# A minibinder at the strand edge of an FHA domain

A methionine sits on a surface loop of the target, offering a flexible, nonpolar side chain close to an exposed β-strand. The target is an FHA domain-containing protein from Chloroflexota, possibly one domain of it, and the binder has 82 residues. All structures and binding effects here come from computation, not measurement.

Target: MTSEPRQRQTSLLGKPAAEIPEPNLHPSLTNPHLEPAPRYLLLQFGGPGKTVTTLSFEVKEKTLVGRSDVVANFMPDLDLTPFGGQIAGVSRKHANIIKREDGLYIEDLGSTNGSSLNQTPIEPDQLYPLRDGDEIELGRLKIVMRFVNDPR

Starting binder: QREEEAVREIIERFDGATFKNFEEMRRAASGFFSDPARALEALTSPRIRVEQYNEDTGRRVFLSREDLPDGSVQLRISVESQ

Computed backbone of the complex, before any changes:
């Protein structure tokens, strides 16, 4: 006796809620506890020079990080070109910083030279939780991140 | 020294200045080869603020932009010494 598929996925079209599909969440490599997303994110660019530069910006749902391309009229939300992004191998659309209800995440967008979180390579198109003090490396550009809720 | 002169020059040229748009501001800043000039180029939106700290002098420079209703960009640069 051939039984028809007893369950058709379409029989649940009255979706029980506007629930988001299961995310491509990758647990932090070393931290099982998530930190709340901050109101502001500080990015500190390190180097052997005498000047330390810190960028700060208000955290939004999604922030595209990369380098600009004037010929293509392309500008990411956070442009790393002034910090040597092109020479460091930063892609135009390199990574997203994503705010969720349970915290802040980074996602490599299939960048040419990849990304690392705390010196460990991350998989493209996977969400990795961020914590205060984490170091990310986009291509060869290292950035220390700080969580701040009160703007200076 | 030369670095202090470069910081002073950037402040004198850019603090309170208004540009037609961000690209005009970036082009003007590209004529300078100092850390504060690079920081100006990082102000790609009014969401962004930049702080530069010089470890030798203890000087902090704060850079931000304000977008005006007509689409122009006004810069603000302030210095805090410690």
């Amino acid at each position: 006796m051939t039984s028809e598929p007893r369950q058709r996925q379409t029989s649940l079209l009255g979706k029980p809620a506007a629930e988001i599909p299961e995310p491509n969440l990758h647990p932090s490599l070393t931290n099982p506890h998530l930190e709340p997303a901050p109101r502001y994110l500080l990015l500190q660019f390190g180097g052997p020079g005498k000047t330390v530069t810190t960028l700060s910006f208000e955290v939004k749902e999604k922030t595209l990080v990369g380098r600009s391309d004037v010929v293509a009229n392309f500008m990411p939300d956070l442009d790393l070109t002034p910090f040597g992004g092109q020479i460091a191998g930063v892609s135009r659309k390199h990574a997203n910083i994503i705010k969720r209800e349970d915290g802040l995440y980074i996602e490599d967008l299939g960048s040419t030279n990849g990304s690392s979180l705390n010196q460990t390579p991350i998989e493209p198109d996977q969400l990795y939780p961020l914590r205060d003090g984490d170091e990310i490396e986009l291509g060869r550009l290292k950035i220390v991140m700080r969580f701040v809720n009160d703007p200076r | 020294q030369r670095e202090e002169e470069a910081v002073r020059e950037i402040i004198e040229r850019f603090d309170g200045a208004t540009f037609k748009n961000f690209e005009e501001m970036r082009r003007a800043a590209s004529g300078f080869f100092s850390d504060p000039a690079r920081a100006l180029e990082a102000l790609t939106s009014p969401r962004i603020r930049v702080e530069q700290y010089n470890e030798d002098t203890g000087r902090r420079v704060f850079l931000s932009r304000e977008d005006l209703p007509d689409g122009s960009v006004q810069l603000r640069i302030s210095v805090e010494s410690q």

The binder's second strand pairs with the target's strand from Val52 to Ser56, while its third helix meets target Pro82 and Phe83. Each round edits the working design, the best binder so far.

## Round 1: glutamine 52 to arginine, tyrosine 53 to leucine, aspartate 56 to asparagine

Binder Gln52 touches target Thr51 and hydrogen-bonds to Thr53, Tyr53 pairs with target Val52, and Asp56 meets target Lys50. The edited binder is predicted to hold on far more loosely. No reliable pose emerges, so the cause is unclear.

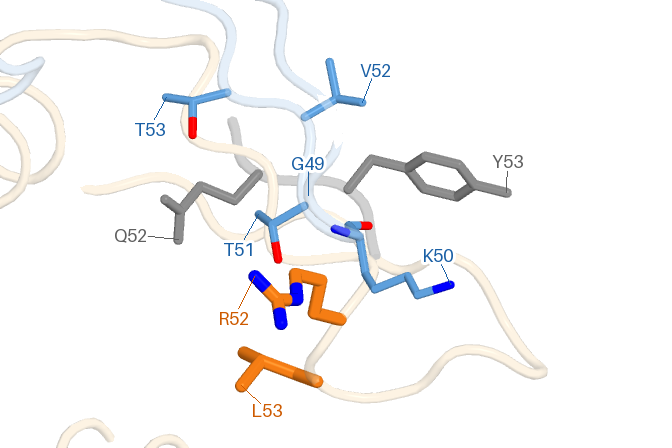
Glutamine 52 to arginine and tyrosine 53 to leucine, overlaid on the earlier pose near target Thr51 to Thr53, with old side chains gray, new ones orange and target residues blue. These views use one predicted model apiece and draw its polar contacts as dashes; the discussion ignores those that don't recur across predictions.

## Round 2: threonine 44 to tyrosine, valine 50 to isoleucine, glutamate 51 to asparagine

Thr44 rests on target Met75, Val50 grazes the target strand, and Glu51 pairs with target Thr54. Predicted binding is weaker. Tyr44 adds target Leu78 and Asp79, Ile50 meets target Leu55, and the pairing persists, so the contacts leave the loss unexplained.

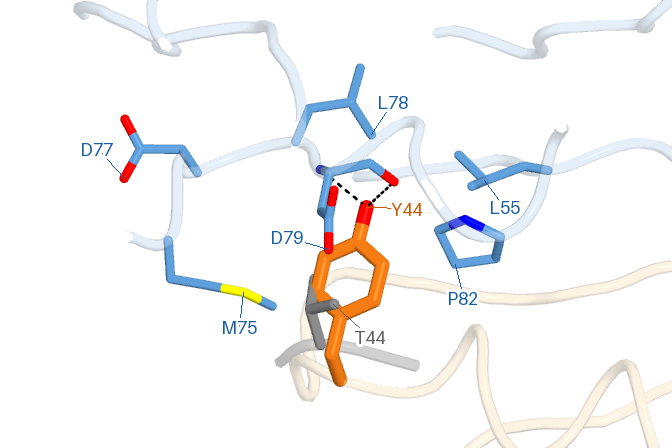
Threonine 44 to tyrosine, near target Met75, Leu78 and Asp79.

## Round 3: aspartate 35 to alanine, glutamate 55 to proline

Asp35 hydrogen-bonds to target Thr51; Glu55 bonds to the backbone of target Lys50 and touches Val52. The modelled complex is more stable, and both edits enter the working design.

Both hydrogen bonds disappear, but Pro55 lies against target Gly49 and Lys50, and binder Thr44 bonds to the backbone of target Asp77. Proline may stiffen the loop, and removing two acids may ease burial.

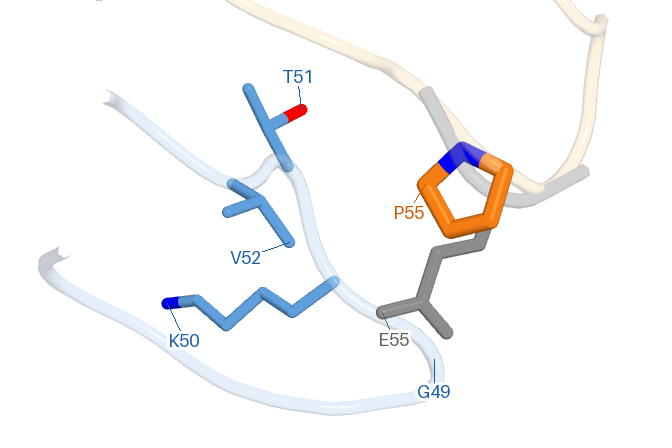
Glutamate 55 to proline, beside target Gly49 and Lys50.

## Round 4: arginine 26 to glutamine, proline 55 to phenylalanine

Arg26 lies on target Met75 and forms a salt bridge with Asp79; Pro55 touches target Gly49 and Lys50. Calculations indicate that these edits disfavor complex formation. Phe55 restores the backbone bond to target Lys50, but Gln26 loses touch. Arginine's reach or proline's rigidity may be missed.

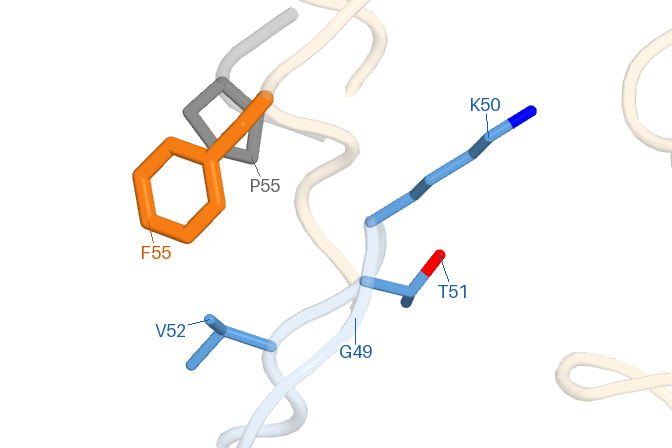
Proline 55 to phenylalanine, near target Lys50 and Val52.

## Round 5: alanine 42 to tryptophan, arginine 49 to leucine, aspartate 56 to isoleucine

Ala42 touches target Phe83, Arg49 pairs with target Ser56, and Asp56 brushes target Gly49. The edits shift predicted binding very unfavorably. The binder finds no dependable placement, perhaps because tryptophan crowds a space that alanine fits.

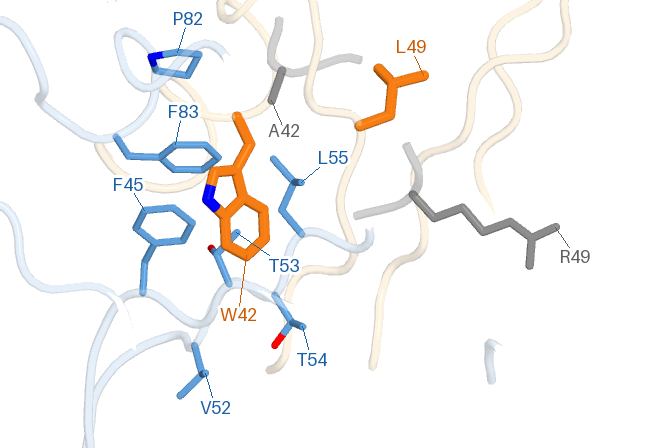
Alanine 42 to tryptophan and arginine 49 to leucine, overlaid on the earlier pose near target Leu55 and Phe83.

## Round 6: glutamate 51 to arginine, glutamine 52 to asparagine, tyrosine 53 to isoleucine

These residues bond to target Thr54, Thr53 and Val52, respectively. Predicted binding goes down sharply. The pose is uncertain, though three adjacent edits could plausibly upset strand pairing.

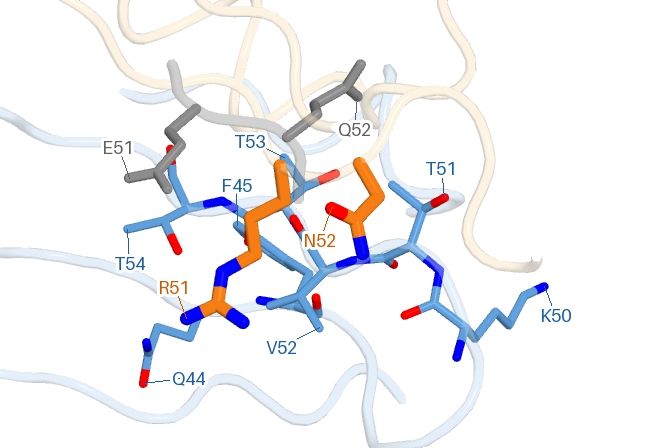
Glutamate 51 to arginine and glutamine 52 to asparagine, overlaid on the earlier pose along target Val52 to Thr54.

## Round 7: glutamate 3 to isoleucine, glutamate 41 to aspartate

Glu3 skims target Thr51, and Glu41 leans on target Pro82. The binder's computed hold is far looser. Asp41 still meets that proline, but Ile3 makes no lasting contact, and the bonds to target Asp77 and Asp79 vanish. The shorter acid may seat the helix differently.

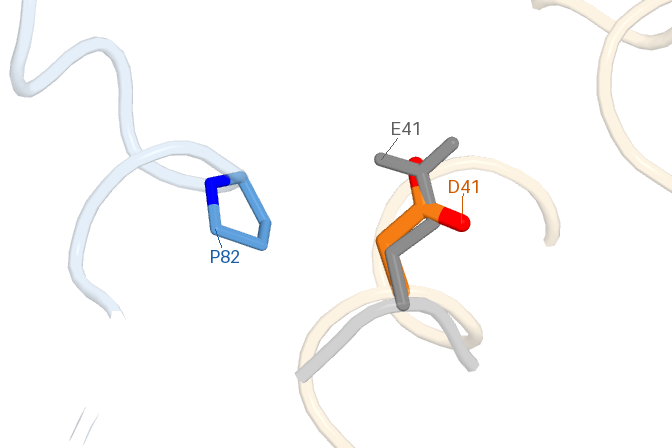
Glutamate 41 to aspartate, against target Pro82.

## Round 8: arginine 26 to phenylalanine, proline 55 to histidine

Arg26 engages target Met75 and Asp79, and Pro55 meets target Gly49 and Lys50. Predicted binding is much weaker. Phe26 loses contact, while His55 and binder Asp56 both bond to target Lys50. As in round 4, gains there apparently cannot offset the losses.

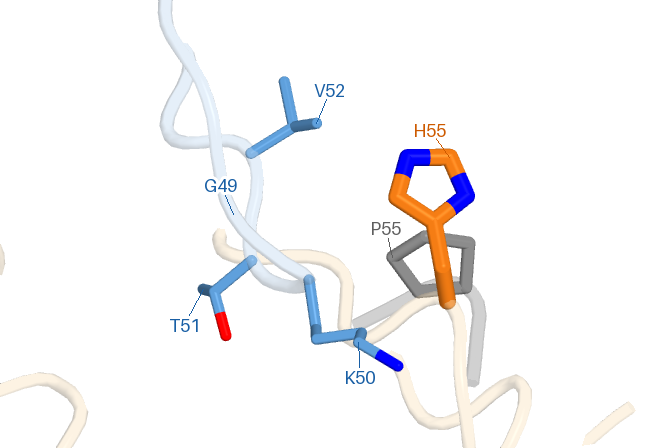
Proline 55 to histidine, near target Lys50 and Val52.

## Round 9: arginine 26 to serine, arginine 38 to glutamate, arginine 49 to methionine

These arginines contact target Met75 and Asp79, Pro82, and Ser56, respectively. The modelled complex is far less stable. Met49 stays paired and adds target Pro151 and Arg152, but Ser26 disengages and Glu38 loses most of its contact. Removing positive charge near the target's acidic loop may contribute.

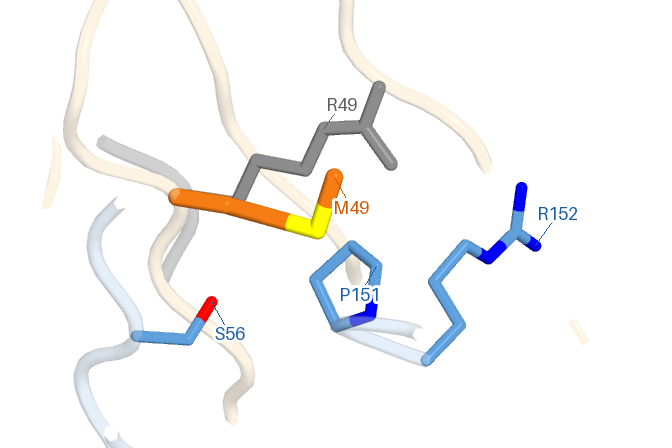
Arginine 49 to methionine, near target Ser56, Pro151 and Arg152.

## Round 10: phenylalanine 22 to tryptophan, arginine 47 to glutamine, glutamine 52 to phenylalanine

Phe22 grazes target Met75, Arg47 lies against the similarly charged target Lys60, and Gln52 bonds to target Thr53. Calculations strongly disfavor this complex. Gln47 removes the repulsion and pairs with target Glu58, but Trp22 loses touch. Phe52 cannot hydrogen-bond to the threonine, a possible cost.

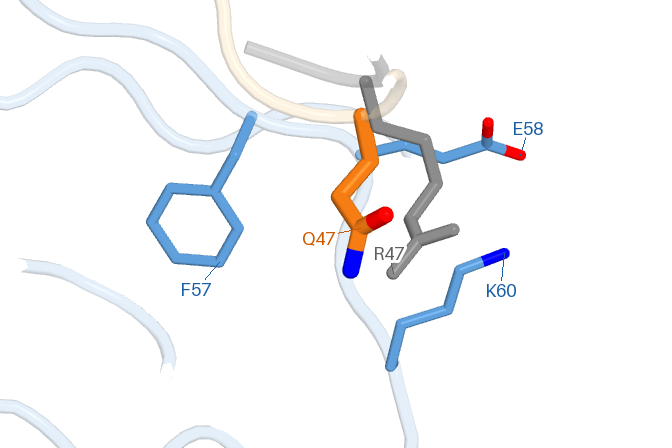
Arginine 47 to glutamine, beside target Glu58 and Lys60.

## Round 11: valine 50 to isoleucine, leucine 63 to isoleucine, glutamate 80 to arginine

Only Val50 reaches the target, lightly, at Thr53 to Leu55. The edits leave predicted binding roughly where it was, and are not kept. Ile50 meets target Leu55, while the salt bridge to target Asp79 lapses, suggesting that bridge is dispensable.

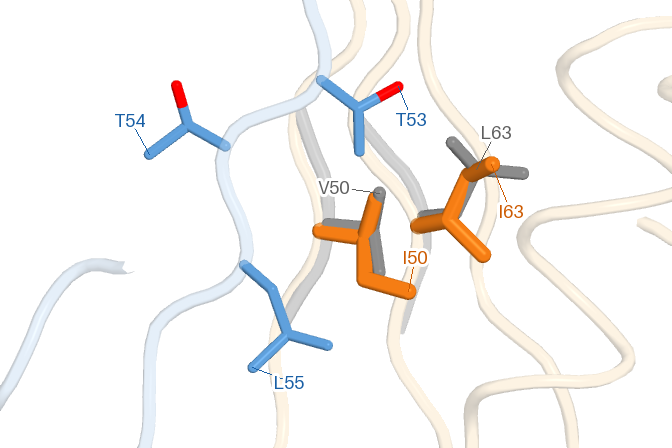
Valine 50 to isoleucine and leucine 63 to isoleucine, with target Thr53 to Leu55.

## Round 12: alanine 42 to isoleucine, tyrosine 53 to arginine

Ala42 meets target Phe83, and Tyr53 pairs with target Val52. Computed binding drops steeply. Pairing survives and Ile42 adds target Leu55 and Pro82, yet the bonds to target Asp77 and Asp79 go. The extra bulk may displace the helix.

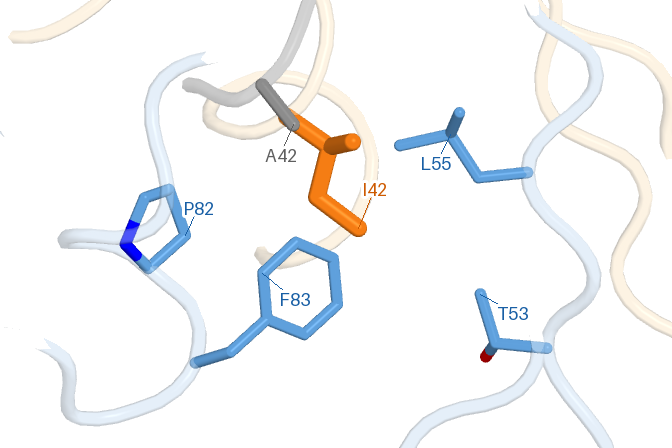
Alanine 42 to isoleucine, among target Leu55, Pro82 and Phe83.

## Round 13: glutamate 3 to leucine, phenylalanine 22 to glutamate, glutamate 51 to arginine

Glu3 and Phe22 brush target Thr51 and Met75, respectively; Glu51 pairs with target Thr54. The binder is expected to hold on far more loosely. Leu3 loses contact, Glu22 stays marginal, and Arg51 bonds to the backbone of target Arg152. Bringing two arginines together may be costly.

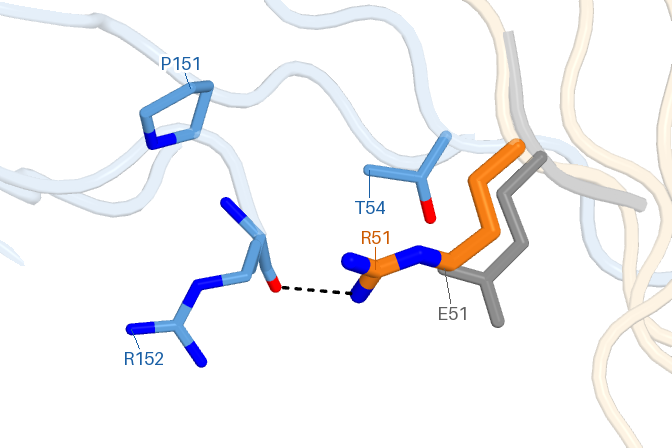
Glutamate 51 to arginine, near target Thr54 and Arg152.

## Round 14: glutamate 51 to tyrosine, tyrosine 53 to tryptophan

These residues pair with target Thr54 and Val52. Predicted binding is much weaker. Both new rings touch those partners and the pairing holds, but contacts with target Gly49 and Asp79 fade. The contacts offer no clear explanation.

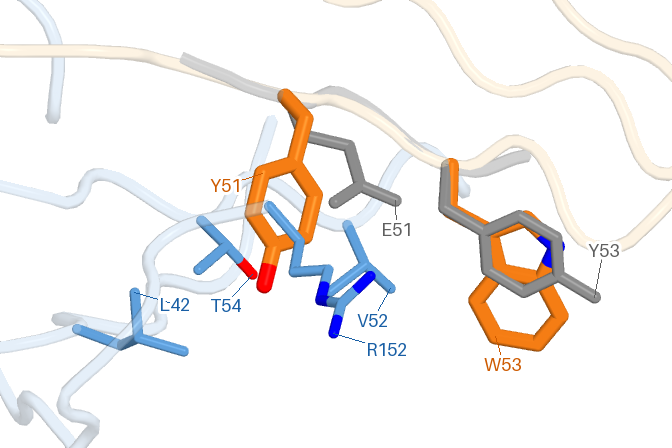
Glutamate 51 to tyrosine and tyrosine 53 to tryptophan, over target Thr54 and Val52.

## Round 15: phenylalanine 22 to isoleucine, arginine 26 to glutamine

Both residues touch target Met75, Phe22 only faintly, and Arg26 also binds target Asp79. The computed complex is far less stable. Neither replacement keeps a steady contact, which probably weakens the second helix's hold.

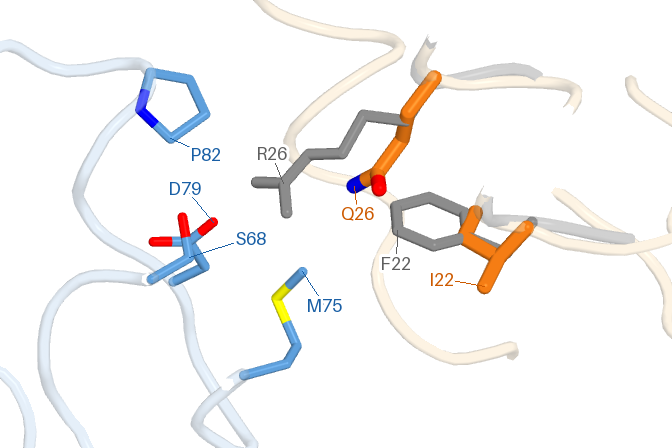
Arginine 26 to glutamine and phenylalanine 22 to isoleucine, near target Met75 and Asp79.

## Round 16: alanine 42 to glutamate, tyrosine 53 to leucine

Ala42 touches target Phe83, and Tyr53 pairs with target Val52. Calculations weigh heavily against complex formation. Both contacts remain, but binder Thr44 leaves target Met75 and Asp77. An acid pressed against a nonpolar ring may be hard to accommodate.

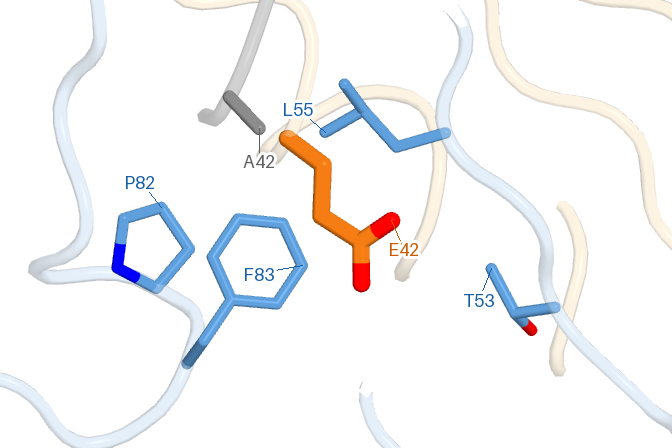
Alanine 42 to glutamate, beside target Pro82 and Phe83.

## Round 17: phenylalanine 22 to isoleucine, glutamate 23 to lysine, glutamate 51 to aspartate

Phe22 skims target Met75, Glu23 has no lasting partner, and Glu51 pairs with target Thr54. Predicted binding scarcely shifts, so the working design stands. Ile22 settles on target Met75, Lys23 brushes target Asn73, and Asp51 preserves charge and pairing. Ile22's tolerance here suggests that losing Arg26 hurt round 15.

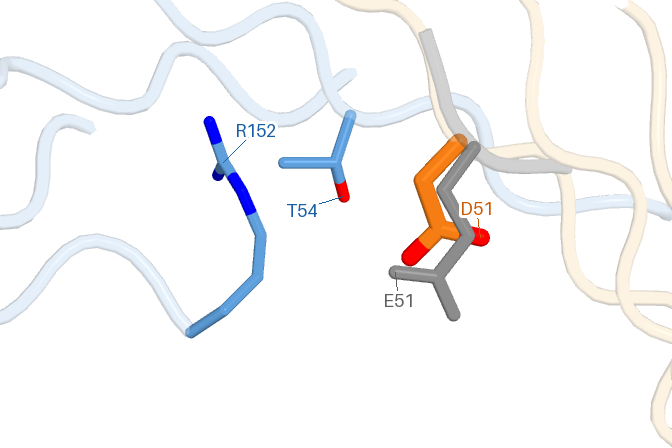
Glutamate 51 to aspartate, near target Thr54 and Arg152.

## Round 18: arginine 2 to serine, alanine 42 to glycine, valine 50 to isoleucine

Arg2 has no steady target contact, Ala42 meets target Phe83, and Val50 grazes the target strand. Predicted binding goes up, and all three edits are kept.

Ser2 stays clear, Gly42 only skims target Pro82 and Phe83, and Ile50 rests on target Leu55. Isoleucine brought no overall gain in rounds 2 and 11, so glycine may let the surfaces settle together, though no variant isolates it.

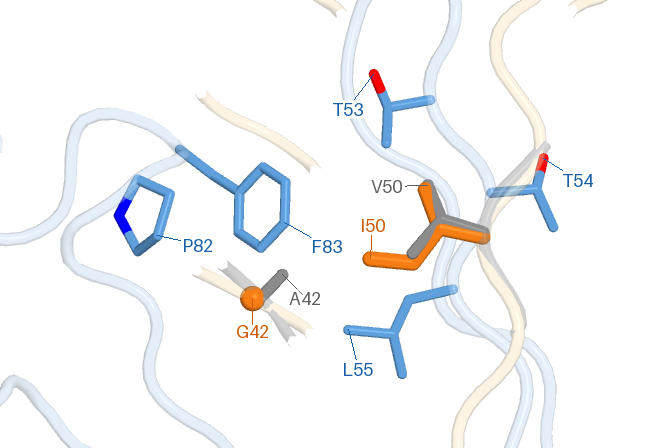
Valine 50 to isoleucine and alanine 42 to glycine, near target Leu55, Pro82 and Phe83.

## The resulting design

The best design combines rounds 3 and 18. It is predicted to bind far better than the start, with a confidently modelled interface.

Final binder: QSEEEAVREIIERFDGATFKNFEEMRRAASGFFSAPARALEGLTSPRIRIEQYNPDTGRRVFLSREDLPDGSVQLRISVESQ

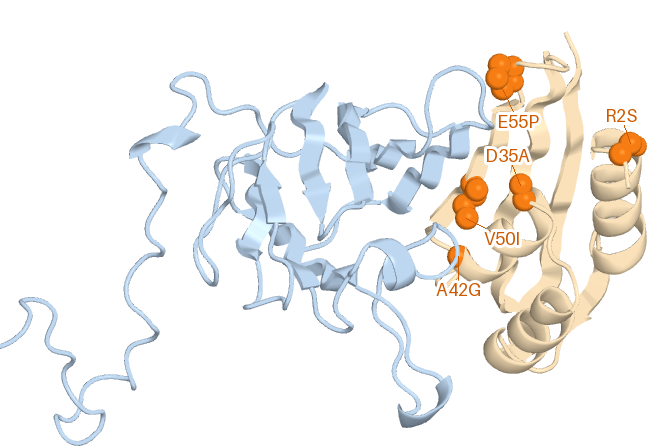
The final complex, with the target pale blue, the binder pale orange and side chains that differ from the start as orange spheres.

## What the target asks of a binder

The predictions favor a paired strand, with binder Arg49, Glu51 and Tyr53 bonding through their backbones to target Ser56, Thr54 and Val52. Between them, Gln52 hydrogen-bonds to target Thr53, while nonpolar Ile48 and Ile50 cover target Leu55. Pro55 follows, against target Gly49 and Lys50.

At the target's loops, they favor Glu41 on Pro82, a very small residue at binder position 42, and Thr44 and Arg26 on Met75. That arginine finishes bonded to target Ser68 instead of Asp79, so its reach may matter more than the salt bridge.

Predicted binding falls in every variant that enlarges position 42, replaces Arg26, Gln52, Tyr53 or Pro55, or removes the acid at position 51. These edits always come in groups, so each is a caution rather than a rule. Extra contacts alone do not ensure a better prediction.